Designing a minibinder against a staphylococcal DHHA1 domain-containing protein

Our target was a DHHA1 domain-containing protein from Staphylococcus, and the sequence used may be just one domain of it. The site combined exposed strands with neighbouring loops and helices, and the binder had 71 residues. Every structure and outcome you will hear about was computed, and none was verified by experiment.

The target sequence: MTDVEEEAAFLAEQVEHFNRERKDIVATITEEAMAMAETKVKKGDLFLLLAKENWHEGVLGIVASKIVETFALPTLILNIDREQNHAKGSARSIDQVSMFEILSAHQELTR

The starting binder: PSEEVKKIVKLLLNPLSNKKYKKEVYNFNNDGGARATITVEGDDDDDEDYVEVEVDVELIDELSEALSELL

The two are predicted to dock like this:
């Protein structure tokens, strides 16, 4: 085995390890966000604001997309950084046809 | 909720209508000096906008209240 072949094998393993870590991080955050979203949906919320400390900012766009796919509601996901006194994240909207359907169903059920 | 927070909510519900690729940055200050920055990026080949949000922590509760009132 040449030095180039050994280096390539090592780098490939490092890339695979990083990919597994990223998938695990996404899965964990998605599970937490799904639970929070379900509670808000049961309360009748029509926009999902999901905020928590220690969420990885780099994956929140992916998580927001998964939430919208599941609940069909516009979603804002934020990582809270209390040391810096700010929250950062991603938002996903839904199309106008979906908003009309949600608002029409809500009006039929209210009062 | 403040008028600035209501503007933020409207932006989040109705992103850019421009079909050309464009990056827009919106900066907000409410009466208490709390800040928000909304970055919207459109793609000509895709209907979906990318929205990134930065807000001071004290705006989170105000945003939540405004969302409940508007919807």
């Amino acid at each position: 085995m040449t030095d180039v072949e050994e280096e390539a094998a090592f780098l490939a393993e490092q890339v695979e390890h990083f990919n597994r870590e990223r998938k695990d991080i996404v899965a964990t955050i998605t599970e937490e966000a799904m639970a929070m979203a379900e509670t808000k949906v049961k309360k009748g919320d029509l926009f999902l604001l999901l905020a928590k400390e220690n969420w990885h900012e780099g994956v929140l766009g992916i998580v927001a997309s998964k939430i919208v796919e599941t609940f069909a509601l516009p979603t804002l996901i934020l990582n809270i950084d209390r040391e810096q006194n700010h929250a950062k994240g991603s938002a996903r909207s839904i199309d106008q046809v979906s908003m009309f359907e949600i608002l029409s169903a809500h009006q039929e059920l209210t009062r | 909720p403040s008028e600035e927070v209501k503007k933020i909510v409207k932006l989040l519900l109705n992103p850019l209508s421009n079909k050309k690729y464009k990056k827009e940055v919106y900066n907000f200050n409410n009466d208490g000096g709390a800040r928000a920055t909304i970055t919207v990026e459109g793609d000509d080949d895709d209907d979906e906008d990318y929205v990134e949000v930065e807000v001071d922590v004290e705006l989170i509760d105000e945003l939540s209240e405004a969302l409940s009132e508007l919807l």

At the outset, the binder's third strand paired with the target's backbone at Ala87, Gly89 and Ala91. Its first helix rested on the target's Phe47, while its second reached the target's Leu46, Phe47, Leu49 and Ile80. Each trial changed the running best, initially this starting design.

We began with S64W, in the binder's second helix, where the serine just grazed the target's Leu49. The predicted grip on the target loosened sharply. The tryptophan packed against the target's Asp45, Phe47 and Leu49, but the binder shifted and its Leu67 lost hold of Leu49. The ring was probably too large for the existing arrangement.

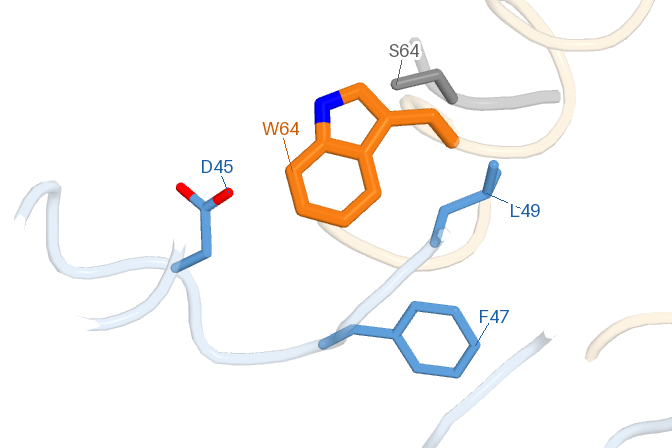
S64W beside target Asp45, Phe47 and Leu49, with the old side chain gray, the new one orange and target residues blue. Here and below, any dashes link polar atoms that lie close in one sampled model; some don't hold up in repeat predictions, and the text doesn't count them.

Further up that helix, E58N replaced a glutamate hydrogen-bonded to the target's Asn85. As far as predicted binding went, the change was neutral. The asparagine found no steady partner, so that hydrogen bond seemed dispensable.

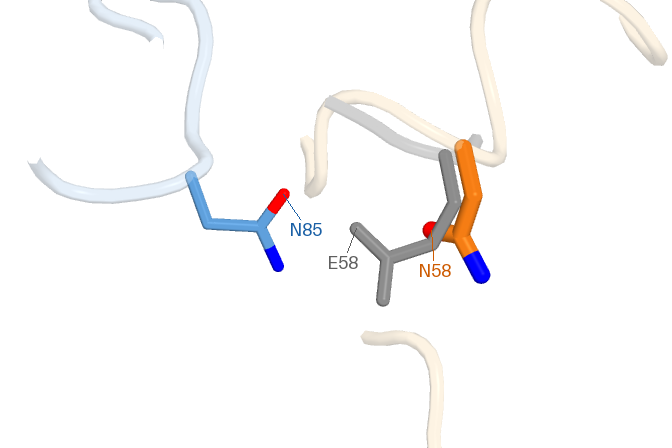
E58N with target Asn85.

L63A shortened a leucine in the same helix that only brushed the target's Leu49. Per the model, it probably impaired recognition severely. No reliable bound arrangement emerged. The leucine may have supported the binder's own fold, a role its target contacts would not reveal.

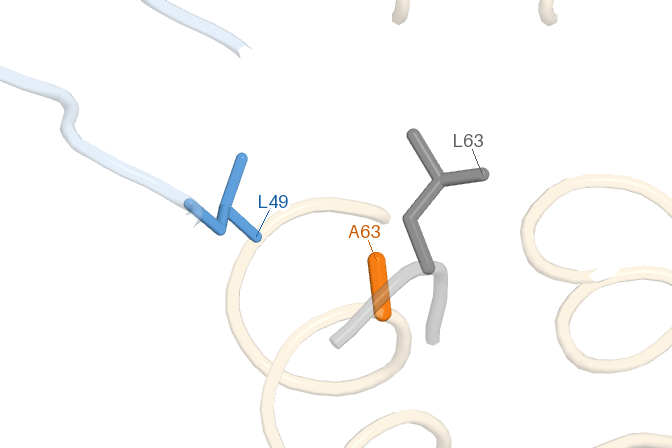
L63A with target Leu49.

V55K took us to the pairing strand, where the valine made a backbone hydrogen bond with the target's Ala87. Benchmarked against the running best, the variant ranked far lower for predicted binding. The model could not place it with confidence. A long, charged side chain was likely a poor fit beside the target's hydrophobic Leu78.

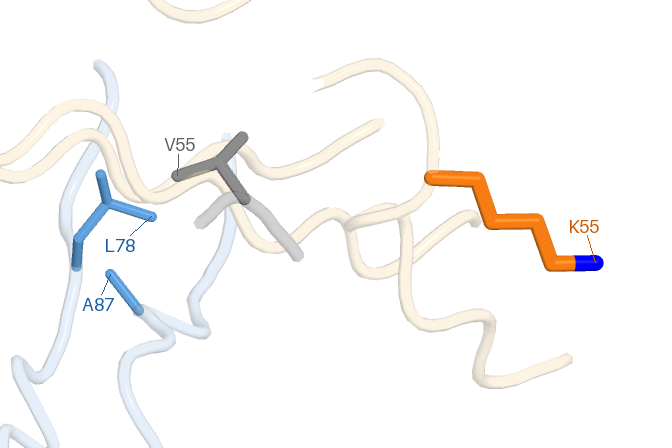
V55K, laid onto the earlier design's pose, with target Leu78 and Ala87.

E69Y altered a glutamate in the second helix that had no steady target contact. With it in the binder, predicted affinity rose, and this became the running best. The tyrosine had no steady contact either. Elsewhere, though, the binder's Leu13 gained a backbone hydrogen bond to the target's Gln96, its Asn14 packed on that same glutamine, and its Ile60 reached the target's Leu78. The effect was presumably indirect, perhaps a subtle reseating of the helices.

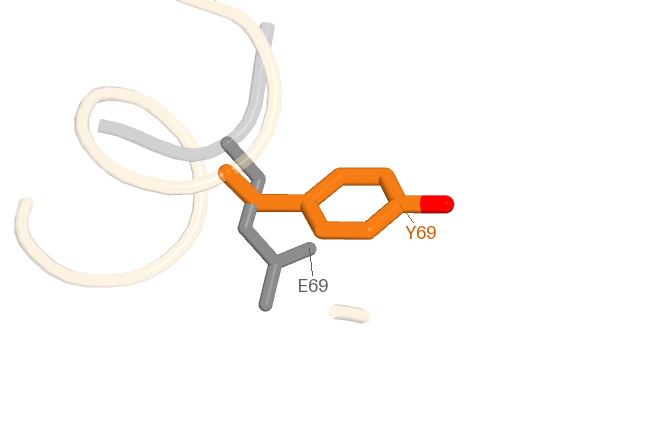
E69Y, with no target residue close enough to draw.

With Tyr69 carried forward, V51A trimmed a strand valine that both packed on the target's Ala91 and bonded to its backbone. The modelled grip loosened. Alanine kept the backbone bond but lost the packing, and both contacts with the target's Gln96 disappeared. Strand pairing here apparently needed side-chain support.

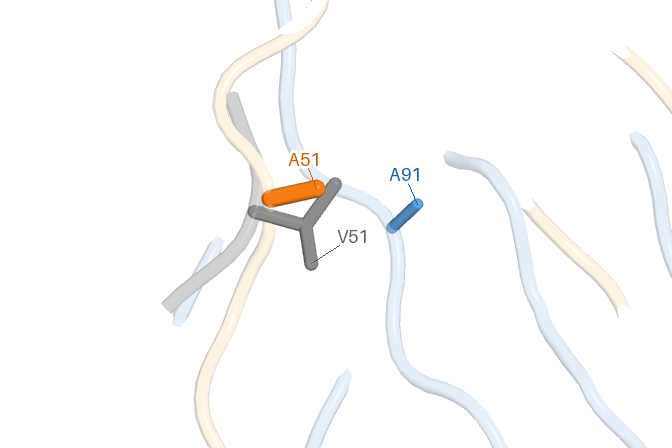
V51A with target Ala91.

V57A sat at the start of the second helix, where the valine packed on the target's Asn85 and His86 and bonded to the Asn85 backbone. For predicted binding, it was detrimental. Alanine kept those contacts and even added a hydrogen bond to Asn85, but contacts elsewhere rearranged and the target's Gln96 was released. The valine's bulk may have helped set the binder's position.

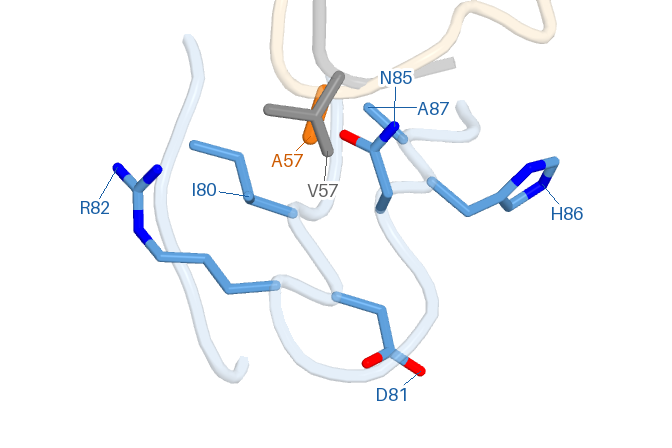
V57A with target Ile80, Asp81, Arg82, Asn85, His86 and Ala87.

E54I replaced a strand glutamate that packed on the target's Lys88 and formed a salt bridge with it. The model suggested that recognition was impaired. Isoleucine packed on the target's His86 and Lys88, but could not pair with a charge, and the binder lost its Gln96 contacts and the one between its Ile60 and the target's Leu78. This polar patch probably favored an acidic neighbour over a hydrophobic one.

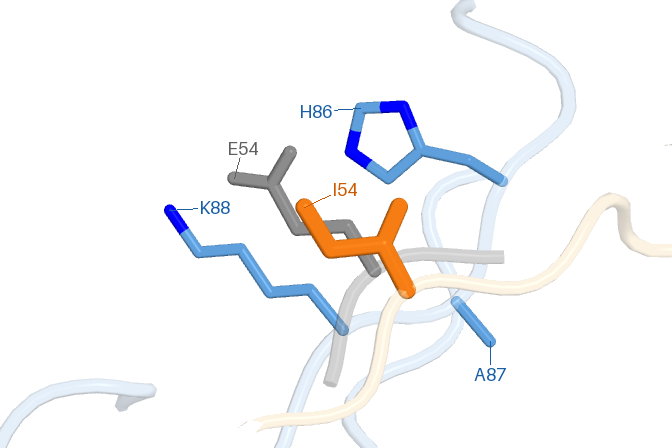
E54I with target His86, Ala87 and Lys88.

At the end of the strand, D56T changed an aspartate that lightly touched the target's Asn85. Against the running best, it ranked about equally for computed binding. Threonine made the same faint contact. The backbone bond from the binder's Val57 to Asn85 dropped out at no evident cost, suggesting some slack at this end.

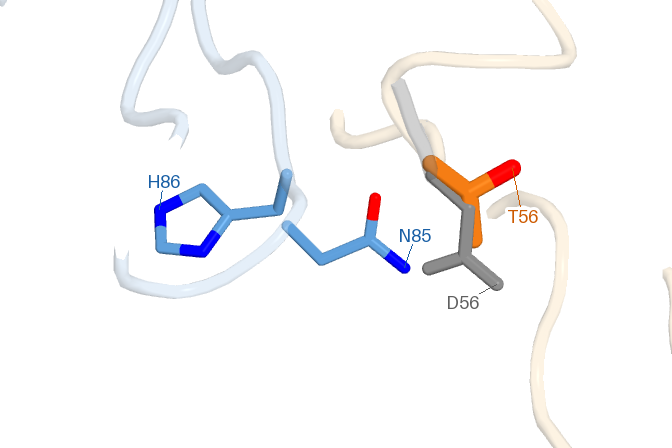
D56T with target Asn85 and His86.

V53L enlarged a mid-strand valine that packed on the target's Leu76 and Leu78 and bonded to the backbone of Gly89. When it went in, expected affinity fell. Leucine kept all those partners, and the binder's Leu70 gained a backbone hydrogen bond to the target's His106, but the contacts with target Pro74 and Gln96 were lost. The longer side chain may have nudged the binder out of place, and leucine also favors strands less than valine does.

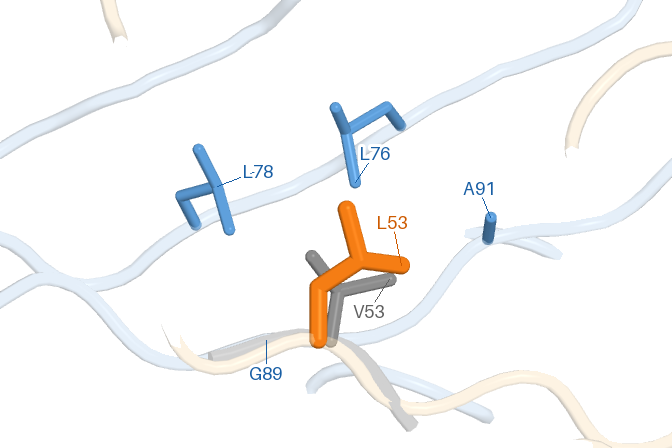
V53L with target Leu76, Leu78, Gly89 and Ala91.

K19T changed a binder loop lysine with no steady target partner. The predicted grip neither tightened nor loosened. Threonine also stayed clear of the target, which likely explained the indifference.

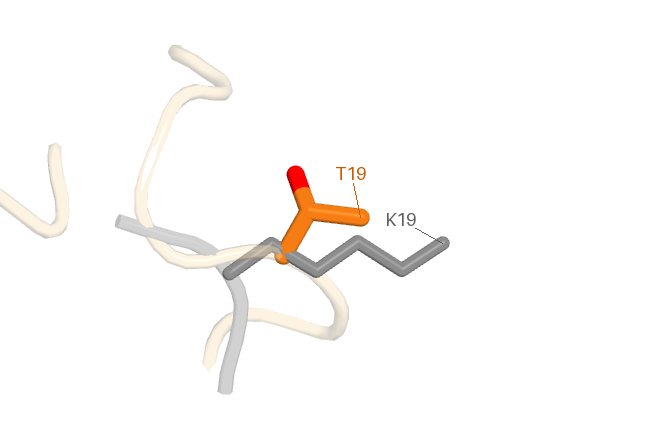
K19T, with no target residue close enough to draw.

In the first helix, L13I replaced a leucine that packed on the target's Phe47 and Pro74 and bonded through its backbone to Gln96. In terms of modelled binding, it was neutral. Isoleucine kept Phe47 and Gln96 and traded Pro74 for the target's Met99. Either hydrophobic shape seemed to serve.

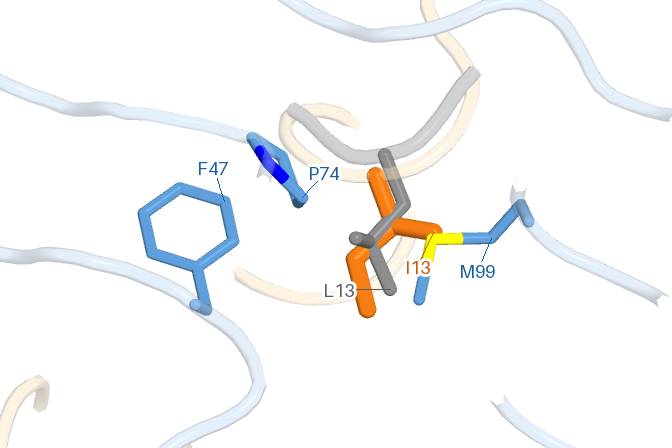
L13I with target Phe47, Pro74 and Met99.

V55F returned to the valine whose backbone paired with the target's Ala87. According to the model, recognition probably suffered badly. The ring reached the target's Leu76 and Leu78, but the binder's Val53 lost Leu78 and its Leu13 lost the bond to Gln96. Taken with the lysine result, this suggested little room for a large side chain, charged or hydrophobic.

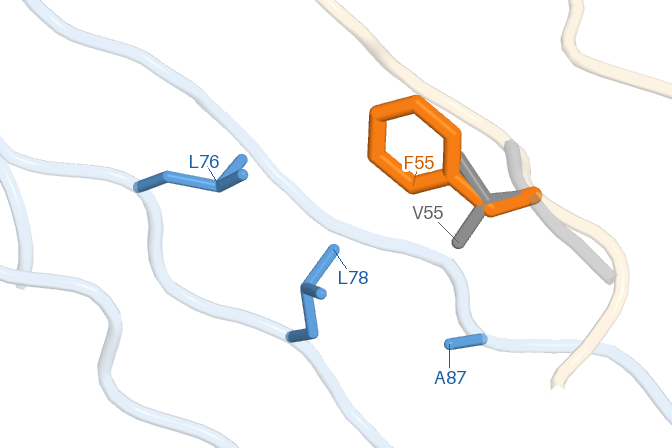
V55F with target Leu76, Leu78 and Ala87.

D56I revisited the aspartate that skimmed the target's Asn85. The variant ranked level with the running best for predicted binding. Isoleucine only grazed the target's Asn85 and His86. As with threonine, the position seemed too peripheral for its chemistry to matter much.

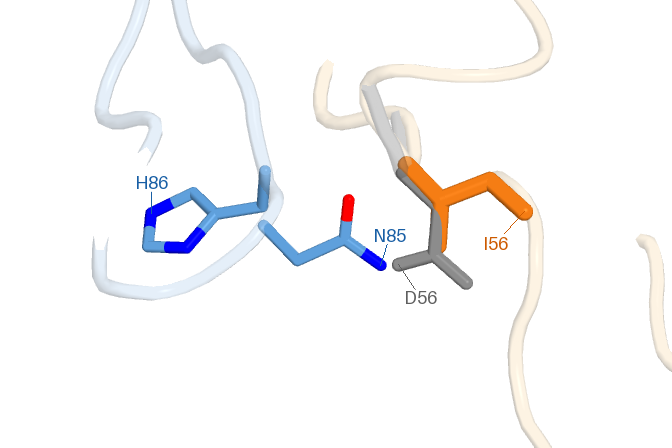
D56I with target Asn85 and His86.

E48D shortened a binder loop glutamate that hydrogen-bonded to the target's Ser65 and formed a salt bridge with Arg92. With the change in place, computed affinity held. Aspartate kept neither interaction, so these probably contributed little, as is common for polar contacts exposed to water.

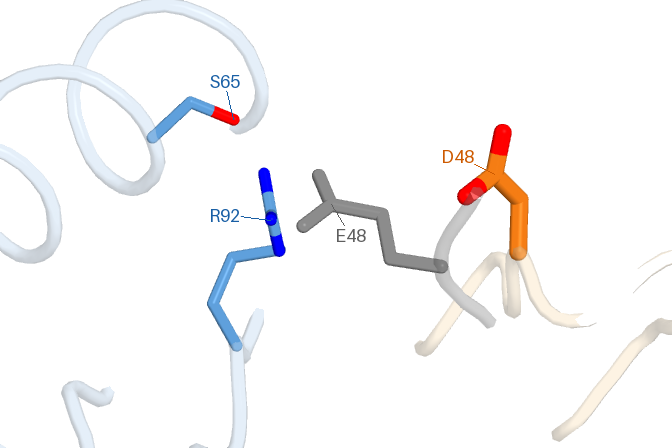
E48D with target Ser65 and Arg92.

Next door, D49P replaced a loop aspartate in marginal contact with the target's Arg92. The predicted grip tightened, and this variant became the running best. Proline's contact with Arg92 was just as marginal, so the contacts did not explain the gain. Proline restricts the backbone, and it may have steadied the loop leading into the pairing strand.

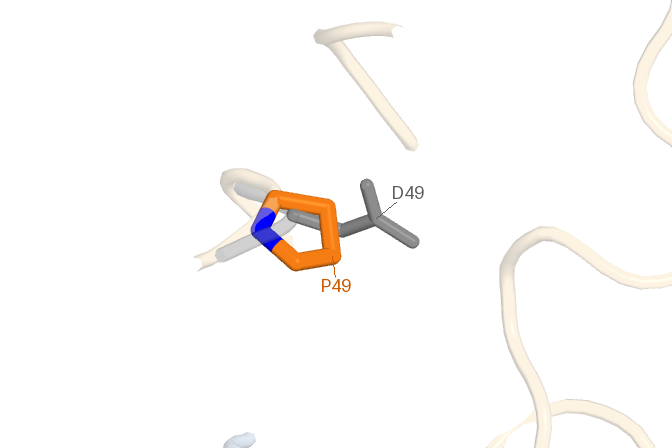
D49P, with no target residue close enough to draw.

On the design carrying Tyr69 and Pro49, E54F replaced the strand glutamate, which now only brushed the target's His86, Ala87 and Lys88. For predicted binding, it was strongly detrimental. Phenylalanine packed on His86 and Lys88, and both Gln96 contacts vanished, as with isoleucine. Since there was no steady salt bridge to lose this time, a bulky hydrophobic group may itself have been unwelcome here.

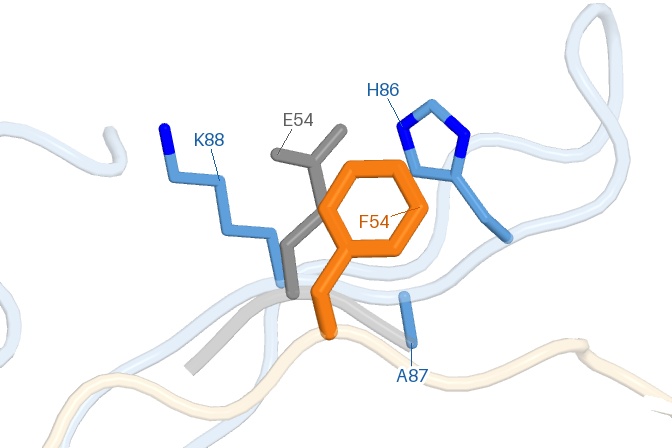
E54F with target His86, Ala87 and Lys88.

V51A was then tried in this newer background, where the valine still packed on the target's Ala91 and paired with its backbone. Per the model, it probably impaired recognition greatly. Again the backbone bond survived while the packing went, along with the binder's contacts to target Gln96 and, this time, Pro74. The repeat strengthened the inference that this valine helped seat the binder.

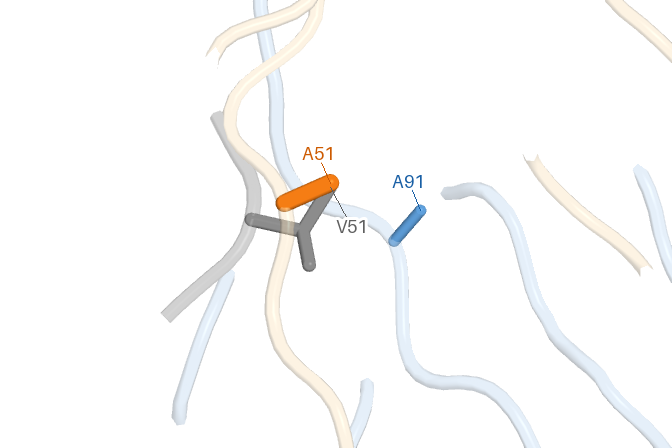
V51A with target Ala91, in the design carrying Pro49.

The best design overall was therefore D49P/E69Y, which had a confidently modelled interface and ranked far above the start for predicted binding.

Its sequence: PSEEVKKIVKLLLNPLSNKKYKKEVYNFNNDGGARATITVEGDDDDDEPYVEVEVDVELIDELSEALSYLL

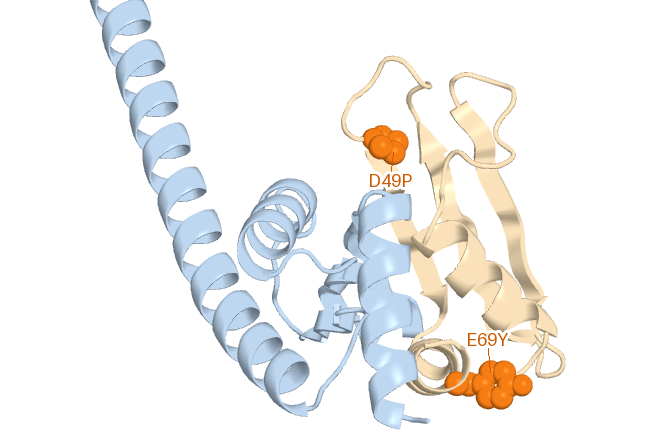
The final complex, with the target pale blue, the binder pale orange and the side chains at changed positions 49 and 69 as orange spheres.

So what did this target want? The predictions favored a binder strand paired with the target's Ala87, Gly89 and Ala91, with compact valines at binder positions 51, 53 and 55 and another at 57. Shrinking 51 or 57 was penalized, as was enlarging 53 or 55. At binder position 54, facing the target's Lys88, they preferred glutamate to either hydrophobic replacement.

Around that strand, the favored design laid its hydrophobic Leu12, Leu13, Ile60, Leu67 and Leu71 over the target's Leu46, Phe47, Leu49, Pro74, Leu78 and Ile80. Of those binder positions only 13 was varied, and it accepted isoleucine. The predictions also favored keeping binder Leu63 and avoiding bulk at 64, while binder positions 19, 48, 56 and 58 tolerated the changes tried.

Finally, they favored the binder's Pro49 and Tyr69, both apparently acting indirectly, and preserving contact with the target's Gln96, which was partly or wholly lost in every weaker variant after it appeared. Above all, the predictions argued against adding a large side chain for new local contacts at the expense of the binder's overall fit.